The target is a CENP-V/GFA domain-containing protein from Sphingomonadaceae.

Target sequence: MMLAGGCHCGAIRYEVASLPDRHSLCHCSDCRRSAGAPFVAWAIFPEADVTILAGTPKVRASSEHGRRHFCPDCGTGLFYTSAAIFPGLIDVQTATLDDPDAVPAPSAHIQVAERIGWIRDAHHLPEFERYPGPED

Starting minibinder sequence: GHHHHHGSAEEEEEEREERDKRQKPELYPLLDDMIKKGINVEMAKRLRETLKTAKGNDIDNIFYQVRYLEEQQ

Predicted starting complex, target first:
């Protein structure tokens, strides 16, 4: 089984040779600020199963043990690693997969203590296939 | 750097430190219980050592890993 993904500009491409062990929606403030998004979807894989096919992510130490990997050209966040806490594993932002629906759906929201309040009920908002339009 | 007497930045750092002080003591019993029960003992010992100096998101990640390892038994 082979999944593919990459950054927004295409400079970094990767592939994943397995399905994830864990898939979660993280609401922590560090993830929100790092991605500029209300939460981030993460799936954990064995690091050996993820291969960088093109480009070289830049790595930022976000904490003593946390490492955020991103495209230095376009800023897209891609991976999170922590050798001390998650040895041999890599967390992938599943929104950067070419087909995010090819992985099993997330099983949990995590870090909801820091969740943006209006996200809790966002699934109740009106839905439009494209954009809301004026009504004559 | 010195701390400024700007209330919001200093208040945020104090709140983060208080959160860490509350969260870390909750993890030690969980890790010690894993070791006692023989569940993922070497990983539990590694996480326990890492926890001694862990702050912020590293504490959160240790919680997440502990809960996951408990579910694997």
């Amino acid at each position: 089984m082979m999944l593919a993904g990459g950054c927004h500009c295409g400079a970094i491409r990767y592939e994943v040779a397995s399905l994830p062990d864990r898939h979660s929606l993280c609401h922590c403030s560090d993830c929100r600020r790092s991605a500029g998004a209300p939460f981030v979807a993460w799936a954990i894989f064995p690091e050996a199963d993820v291969t960088i096919l093109a480009g070289t992510p830049k790595v930022r130490a976000s904490s003593e043990h946390g490492r955020r990997h991103f495209c230095p050209d376009c800023g897209t966040g891609l991976f999170y690693t922590s050798a001390a806490i998650f040895p041999g594993l890599i967390d992938v932002q599943t929104a950067t997969l070419d087909d995010p629906d090819a992985v099993p759906a997330p099983s949990a929201h995590i870090q909801v203590a820091e969740r943006i309040g209006w996200i809790r009920d966002a699934h109740h908002l009106p839905e439009f296939e494209r954009y809301p339009g004026p009504e004559d | 750097g010195h701390h400024h007497h700007h209330g919001s930045a200093e208040e945020e750092e104090e709140e983060r430190e208080e959160r860490d002080k509350r969260q870390k003591p909750e993890l030690y019993p969980l890790l010690d219980d894993m070791i006692k029960k023989g569940i993922n003992v070497e990983m539990a010992k590694r996480l326990r050592e890492t926890l001694k100096t862990a702050k912020g998101n590293d504490i959160d990640n240790i919680f997440y890993q502990v809960r996951y390892l408990e579910e694997q038994q």

All structures and binding outcomes described here are computational predictions, not experimental measurements.

## Variant 1: Asp58Asn

With Asp58Asn, in helix 3, the binder's predicted hold on the target loosens greatly. Binder Asp58 lies against target His65 and Ile85 and hydrogen-bonds to Ser63 and the backbone of Glu64 and His65 in a target loop. Asparagine keeps the packing and the Ser63 bond but loses the backbone bonds, suggesting that this loop prefers a carboxylate, whose oxygens can both accept hydrogen bonds. The starting design remains the current lead.

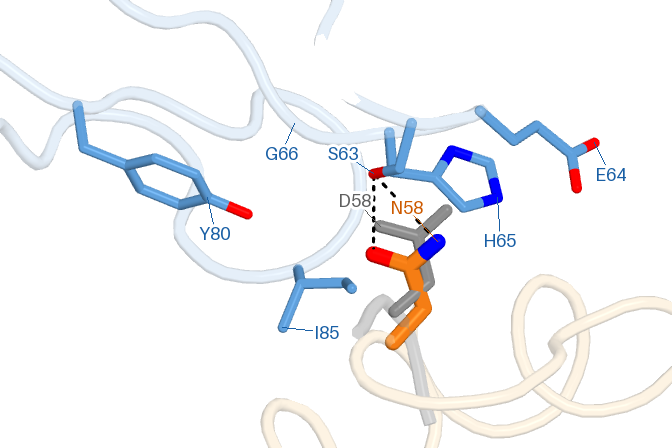
Asp58Asn, with the old side chain in gray, the new one in orange, and target residues including Ser63, Glu64 and His65 in blue. These views use one predicted model apiece and draw its polar contacts as dashes; the text counts only contacts that most of the models share.

## Variant 2: Asp58Leu

The Asp58Leu variant, built from the current lead, is predicted to be much the weaker binder. It cannot be placed reliably on the target, so its contacts are unknown. Leucine approximates aspartate in shape, and its inability to form side-chain hydrogen bonds probably contributes to the loss.

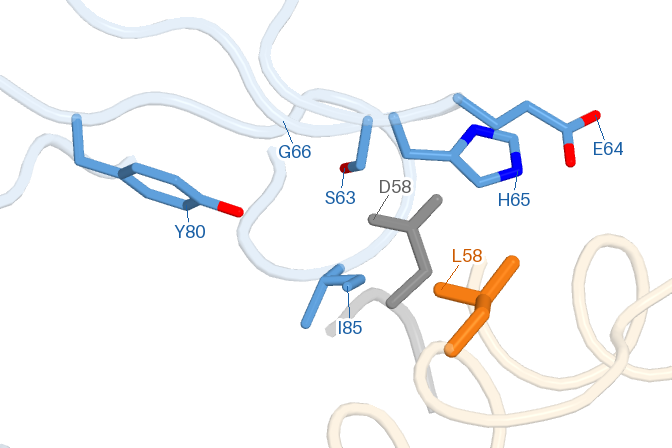
Asp58Leu beside target Ser63, Glu64, His65 and Ile85.

## Variant 3: Thr50Ala

The Thr50Ala variant is predicted to bind about as well as the current lead. In binder helix 2, Thr50 rests against target His65, whereas the smaller alanine only grazes His65 and Ala84. Binder Gln65 gains contact with target Ile85, perhaps compensating. The mutation is not kept.

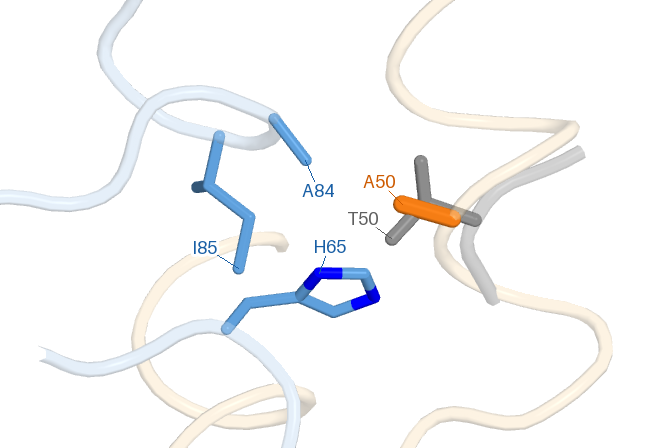
Thr50Ala near target His65, Ala84 and Ile85.

## Variant 4: Arg46Gln, Asp58Glu, Asn61Ser

When Arg46Gln, Asp58Glu and Asn61Ser are introduced into the current lead, predicted binding is weakened. In helix 2, Gln46 trades packing against target Pro87 for hydrogen bonds to the target backbone at Ala83 and Ala84. In helix 3, Glu58 preserves aspartate's loop bonds, but the short Ser61 loses the bond to target Tyr80. That loss may matter, although no mutation can be singled out.

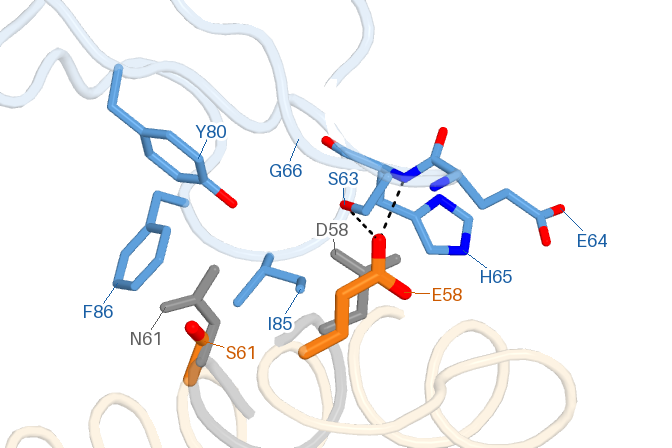
Asp58Glu and Asn61Ser with target Ser63, His65, Tyr80, Ile85 and Phe86.

## Variant 5: Asn57His, Asp58Glu, Tyr64Phe

With Asn57His, Asp58Glu and Tyr64Phe, all in helix 3, the modelled hold loosens sharply. In the lead, binder Asn57 hydrogen-bonds to target Asp30, and binder Tyr64 to target Ser24. Phenylalanine lacks tyrosine's hydroxyl, and the other mutations add bulk, but without a dependable structure for this complex the cause remains unresolved.

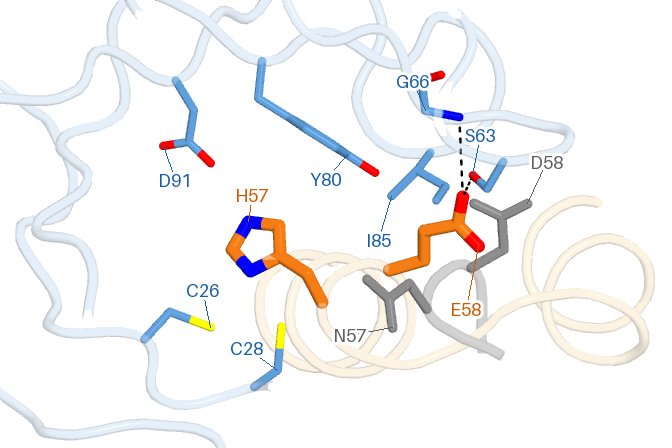
Asp58Glu and Asn57His with target Cys26, Cys28, Ser63 and Tyr80.

## Variant 6: Thr53Asn

Built from the current lead, the Thr53Asn variant is predicted to be neither appreciably stronger nor weaker, and is not kept. Either side chain at this helix 2 position merely brushes target Glu64. Binder Asp58 loses its bond to the backbone of that residue, suggesting that this particular bond is dispensable.

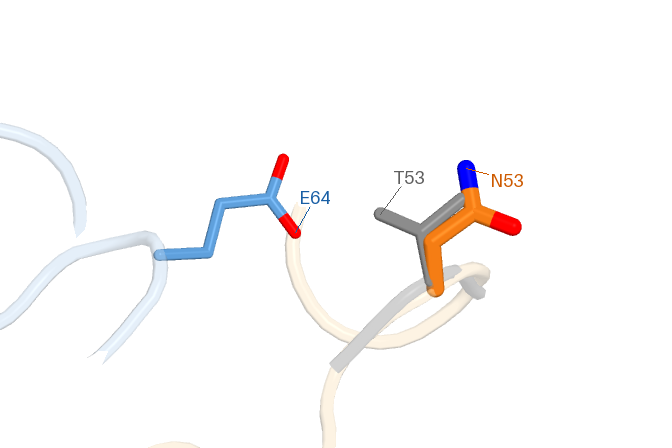
Thr53Asn beside target Glu64.

## Variant 7: Asn61Asp

The Asn61Asp variant is predicted to be a better binder than the current lead. Aspartate retains the hydrogen bond to target Tyr80 and the contacts with target Ile85 and Phe86, and now also packs against Tyr80. A carboxylate may accept the tyrosine's hydrogen bond more strongly than an amide does, while occupying nearly the same space. This variant becomes the current lead.

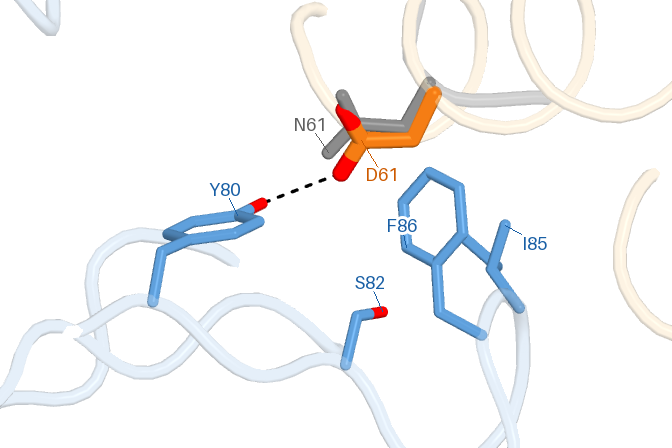
Asn61Asp among target Tyr80, Ser82, Ile85 and Phe86.

## Variant 8: Ile62Phe

When Ile62Phe is introduced into helix 3, computed binding is weakened. Both side chains touch target Ile85, but the larger ring appears to disturb its neighbours. Binder Tyr64 gives up its bond to target Ser24 and meets target Asp91 and Ile110, while binder Gln65 loses its bond to target Arg22.

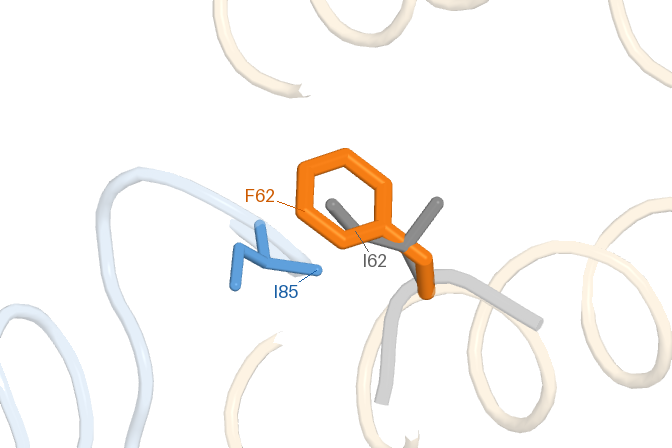
Ile62Phe beside target Ile85.

## Variant 9: Ala9Glu, Asp61Ala, Gln65Arg

With Ala9Glu, Asp61Ala and Gln65Arg, the predicted hold loosens. Position 9, in helix 1, makes no lasting target contact in either form. Ala61 still touches target Ile85 but loses Tyr80 and Phe86. In helix 3, Arg65 keeps glutamine's bond to the target Ile85 backbone but not that to Arg22. These losses plausibly outweigh the gains, which include a salt bridge between binder Glu71 and target Arg22.

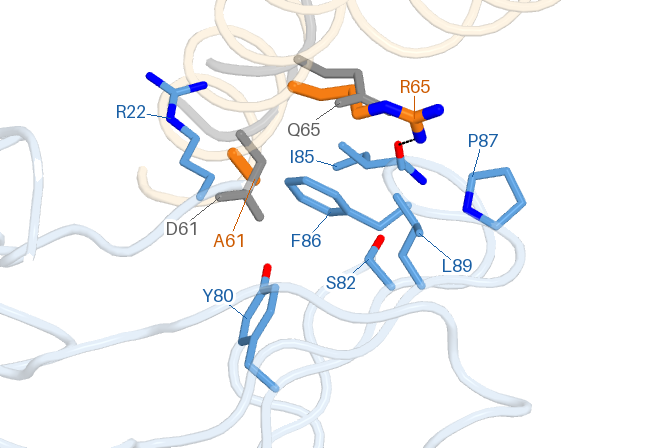
Gln65Arg and Asp61Ala with target Arg22, Tyr80, Ile85 and Phe86.

## Variant 10: Arg19Asn, Arg46Lys, Gln65Arg

The variant combining Arg19Asn, Arg46Lys and Gln65Arg is built from the current lead and is predicted to be the weaker binder. Helix 1 loses its salt bridges, from binder Arg19 to target Glu114 and from binder Glu12 to target Arg33. Lys46 leaves target Pro87, and Arg65 again fails to bond to target Arg22, which pairs with binder Glu71. The cost cannot be divided among the mutations.

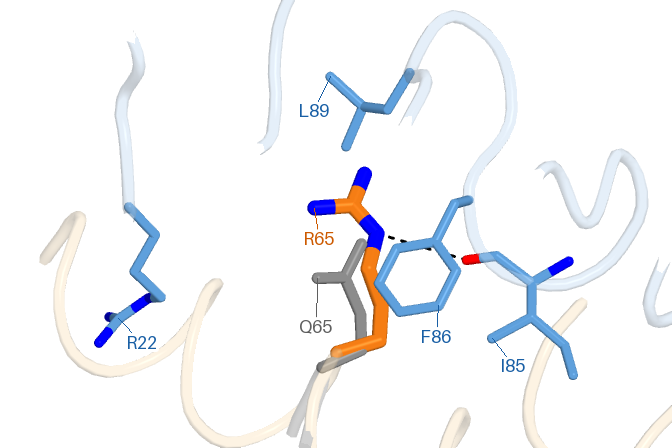
Gln65Arg near target Arg22, Ile85, Phe86 and Leu89.

## Variant 11: Gln65Trp

The Gln65Trp variant is predicted to bind worse than the current lead. Tryptophan lies against target Phe86 and Leu89 but forfeits the bonds to target Arg22 and the Ile85 backbone. Binder Thr50 and Tyr64 also lose contact with target His65 and Phe86, respectively. Glutamine's amide can both donate and accept hydrogen bonds, which seems more useful here than a large aromatic surface.

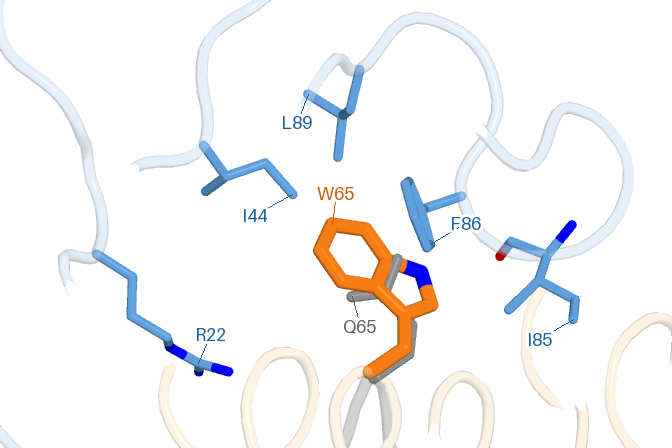
Gln65Trp among target Arg22, Ile85, Phe86 and Leu89.

## Variant 12: Arg19Met, Asp61Glu, Ile62Met

When Arg19Met, Asp61Glu and Ile62Met are introduced together, modelled binding is weakened. The helix 1 salt bridges disappear, while Met62 maintains contact with target Ile85. Glu61 keeps its charge and packing but no longer hydrogen-bonds to target Tyr80. Its extra methylene may misplace the carboxylate, although this variant does not isolate that effect.

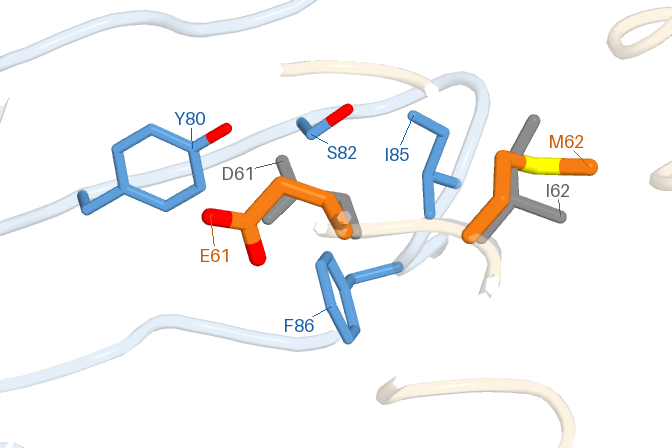
Asp61Glu and Ile62Met with target Tyr80, Ser82, Ile85 and Phe86.

## Variant 13: Thr53His, Asp58Val, Tyr68Trp

With Thr53His, Asp58Val and Tyr68Trp, the computed hold loosens greatly. His53 has no stable target partner, and Val58 touches only target His65, without any loop bonds. In helix 3, Trp68 meets target Arg22, Ile44 and Leu89 but loses tyrosine's bond to target Asp21. Several neighbouring contacts also rearrange. Given the earlier single mutations, removal of Asp58 is a likely contributor.

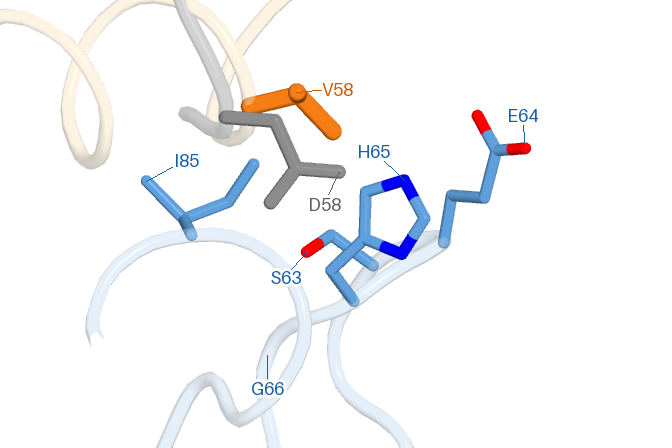
Asp58Val beside target Ser63, Glu64, His65 and Ile85.

## Variant 14: Asp61His

The Asp61His variant, built from the current lead, is expected to be the weaker binder. Histidine preserves the bond to target Tyr80 and the packing against Tyr80, Ile85 and Phe86, so its own contacts do not explain the result. Farther along the helix, binder Tyr68 loses its packing against target Asp21.

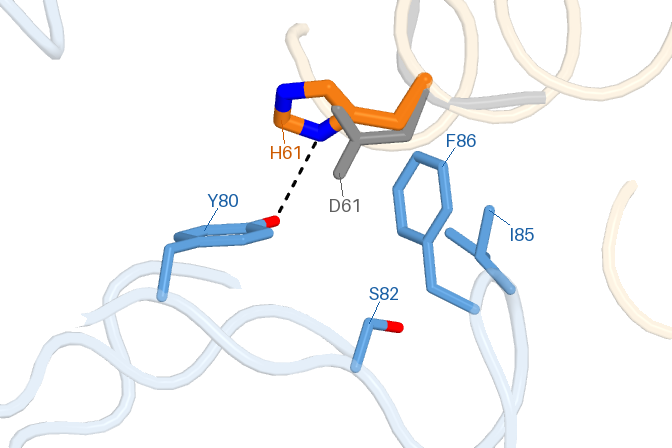
Asp61His among target Tyr80, Ser82, Ile85 and Phe86.

## Variant 15: Pro25Ala, Met43Leu, Thr50Val

The variant with Pro25Ala, Met43Leu and Thr50Val is predicted to be a better binder than the current lead. In helix 2, Leu43 preserves contact with target Pro87, Val50 preserves contact with target His65 and Ile85, and Arg46 gains target Ala84. Valine replaces threonine's hydroxyl with a methyl, which may suit the nonpolar Ile85. Position 25 has no persistent target contact before or after, but removing proline could stabilize helix 1.

No single mutation can be credited. The gain comes despite loss of the helix 1 salt bridges, suggesting that they are not essential. All three mutations pass into the new lead.

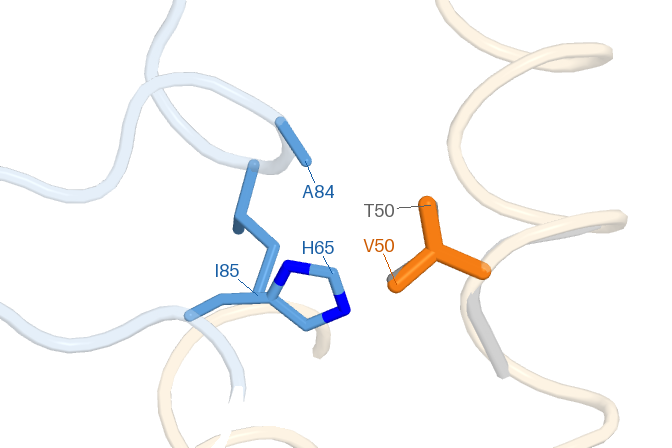
Thr50Val near target His65, Ala84 and Ile85.

## Variant 16: Leu43His, Tyr64Leu, Tyr68Arg

When Leu43His, Tyr64Leu and Tyr68Arg are introduced into the current lead, predicted binding is weakened. His43 still meets target Pro87, and Arg68 forms a salt bridge with target Asp21, but binder Arg46 leaves target Ala84. Leu64 touches only target Ile110, whereas tyrosine bonds to Ser24 and spans Arg22, Ile44 and Phe86 on the target. Losing that broad ring is a plausible, though not isolated, cause.

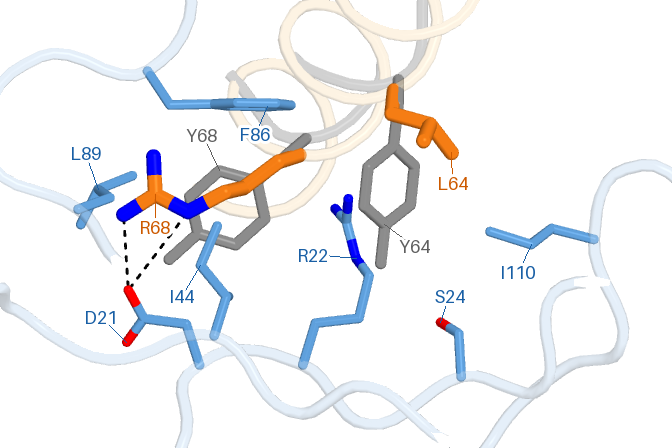
Tyr64Leu and Tyr68Arg with target Asp21, Arg22, Ser24, Phe86 and Ile110.

## Variant 17: Arg19Lys, Leu47Lys, Tyr68Arg

With Arg19Lys, Leu47Lys and Tyr68Arg, the predicted hold loosens sharply. Lys19 and Arg68 form salt bridges with target Glu114 and Asp21, respectively, but Arg68 also approaches the positive charge of target Arg22. In helix 2, Lys47 replaces leucine's packing against target Ile85 with a bond to its backbone, while binder Gln65 loses its own bond there. Binder Leu43 and Arg46 part from target Pro87 and Ala84, respectively. Repulsion and disrupted nonpolar packing probably outweigh the new polar contacts, and the lead stands.

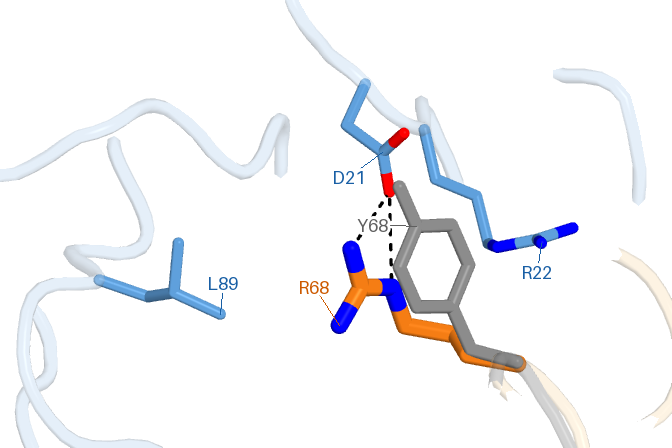
Tyr68Arg near target Asp21, Arg22 and Leu89.

## The resulting design

The best design is variant 15, which carries Pro25Ala, Met43Leu, Thr50Val and Asn61Asp. It is predicted to bind far better than the starting design, and its interface is modelled with confidence.

Final sequence: GHHHHHGSAEEEEEEREERDKRQKAELYPLLDDMIKKGINVELAKRLREVLKTAKGNDIDDIFYQVRYLEEQQ

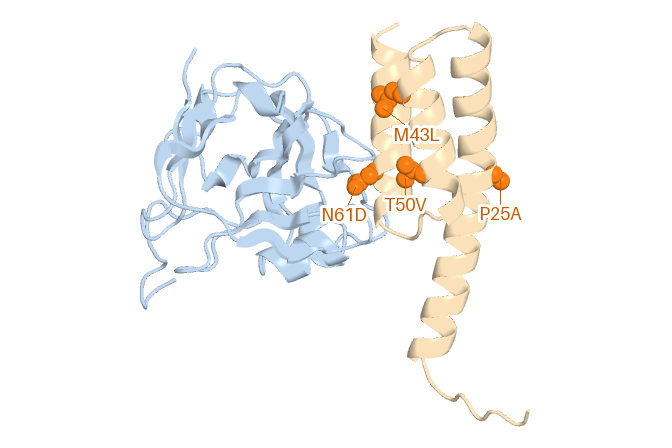
The final complex, with the target in pale blue, the binder in pale orange, and side chains that differ from the start as orange spheres.

The predictions favor a binder whose helix 3 presents short carboxylates at positions 58 and 61, the first for the target loop from Ser63 to His65 and the second for target Tyr80. They also favor glutamine at 65, linking target Arg22 to the Ile85 backbone. Tyrosines at 64 and 68 combine ring packing with bonds to target Ser24 and Asp21, although the evidence for them comes only from combined mutations. Aliphatic side chains at binder positions 43, 47, 50 and 62 suit the target surface formed by His65, Ile85 and Pro87.

The predictions most clearly disfavor a neutral residue at 58, followed by bulky rings at 61, 62 or 65. Less certainly, they disfavor positive charge at 47, 65 or 68. Added salt bridges bring no net predicted gain in variants that also sacrifice the central hydrogen bonds and packing.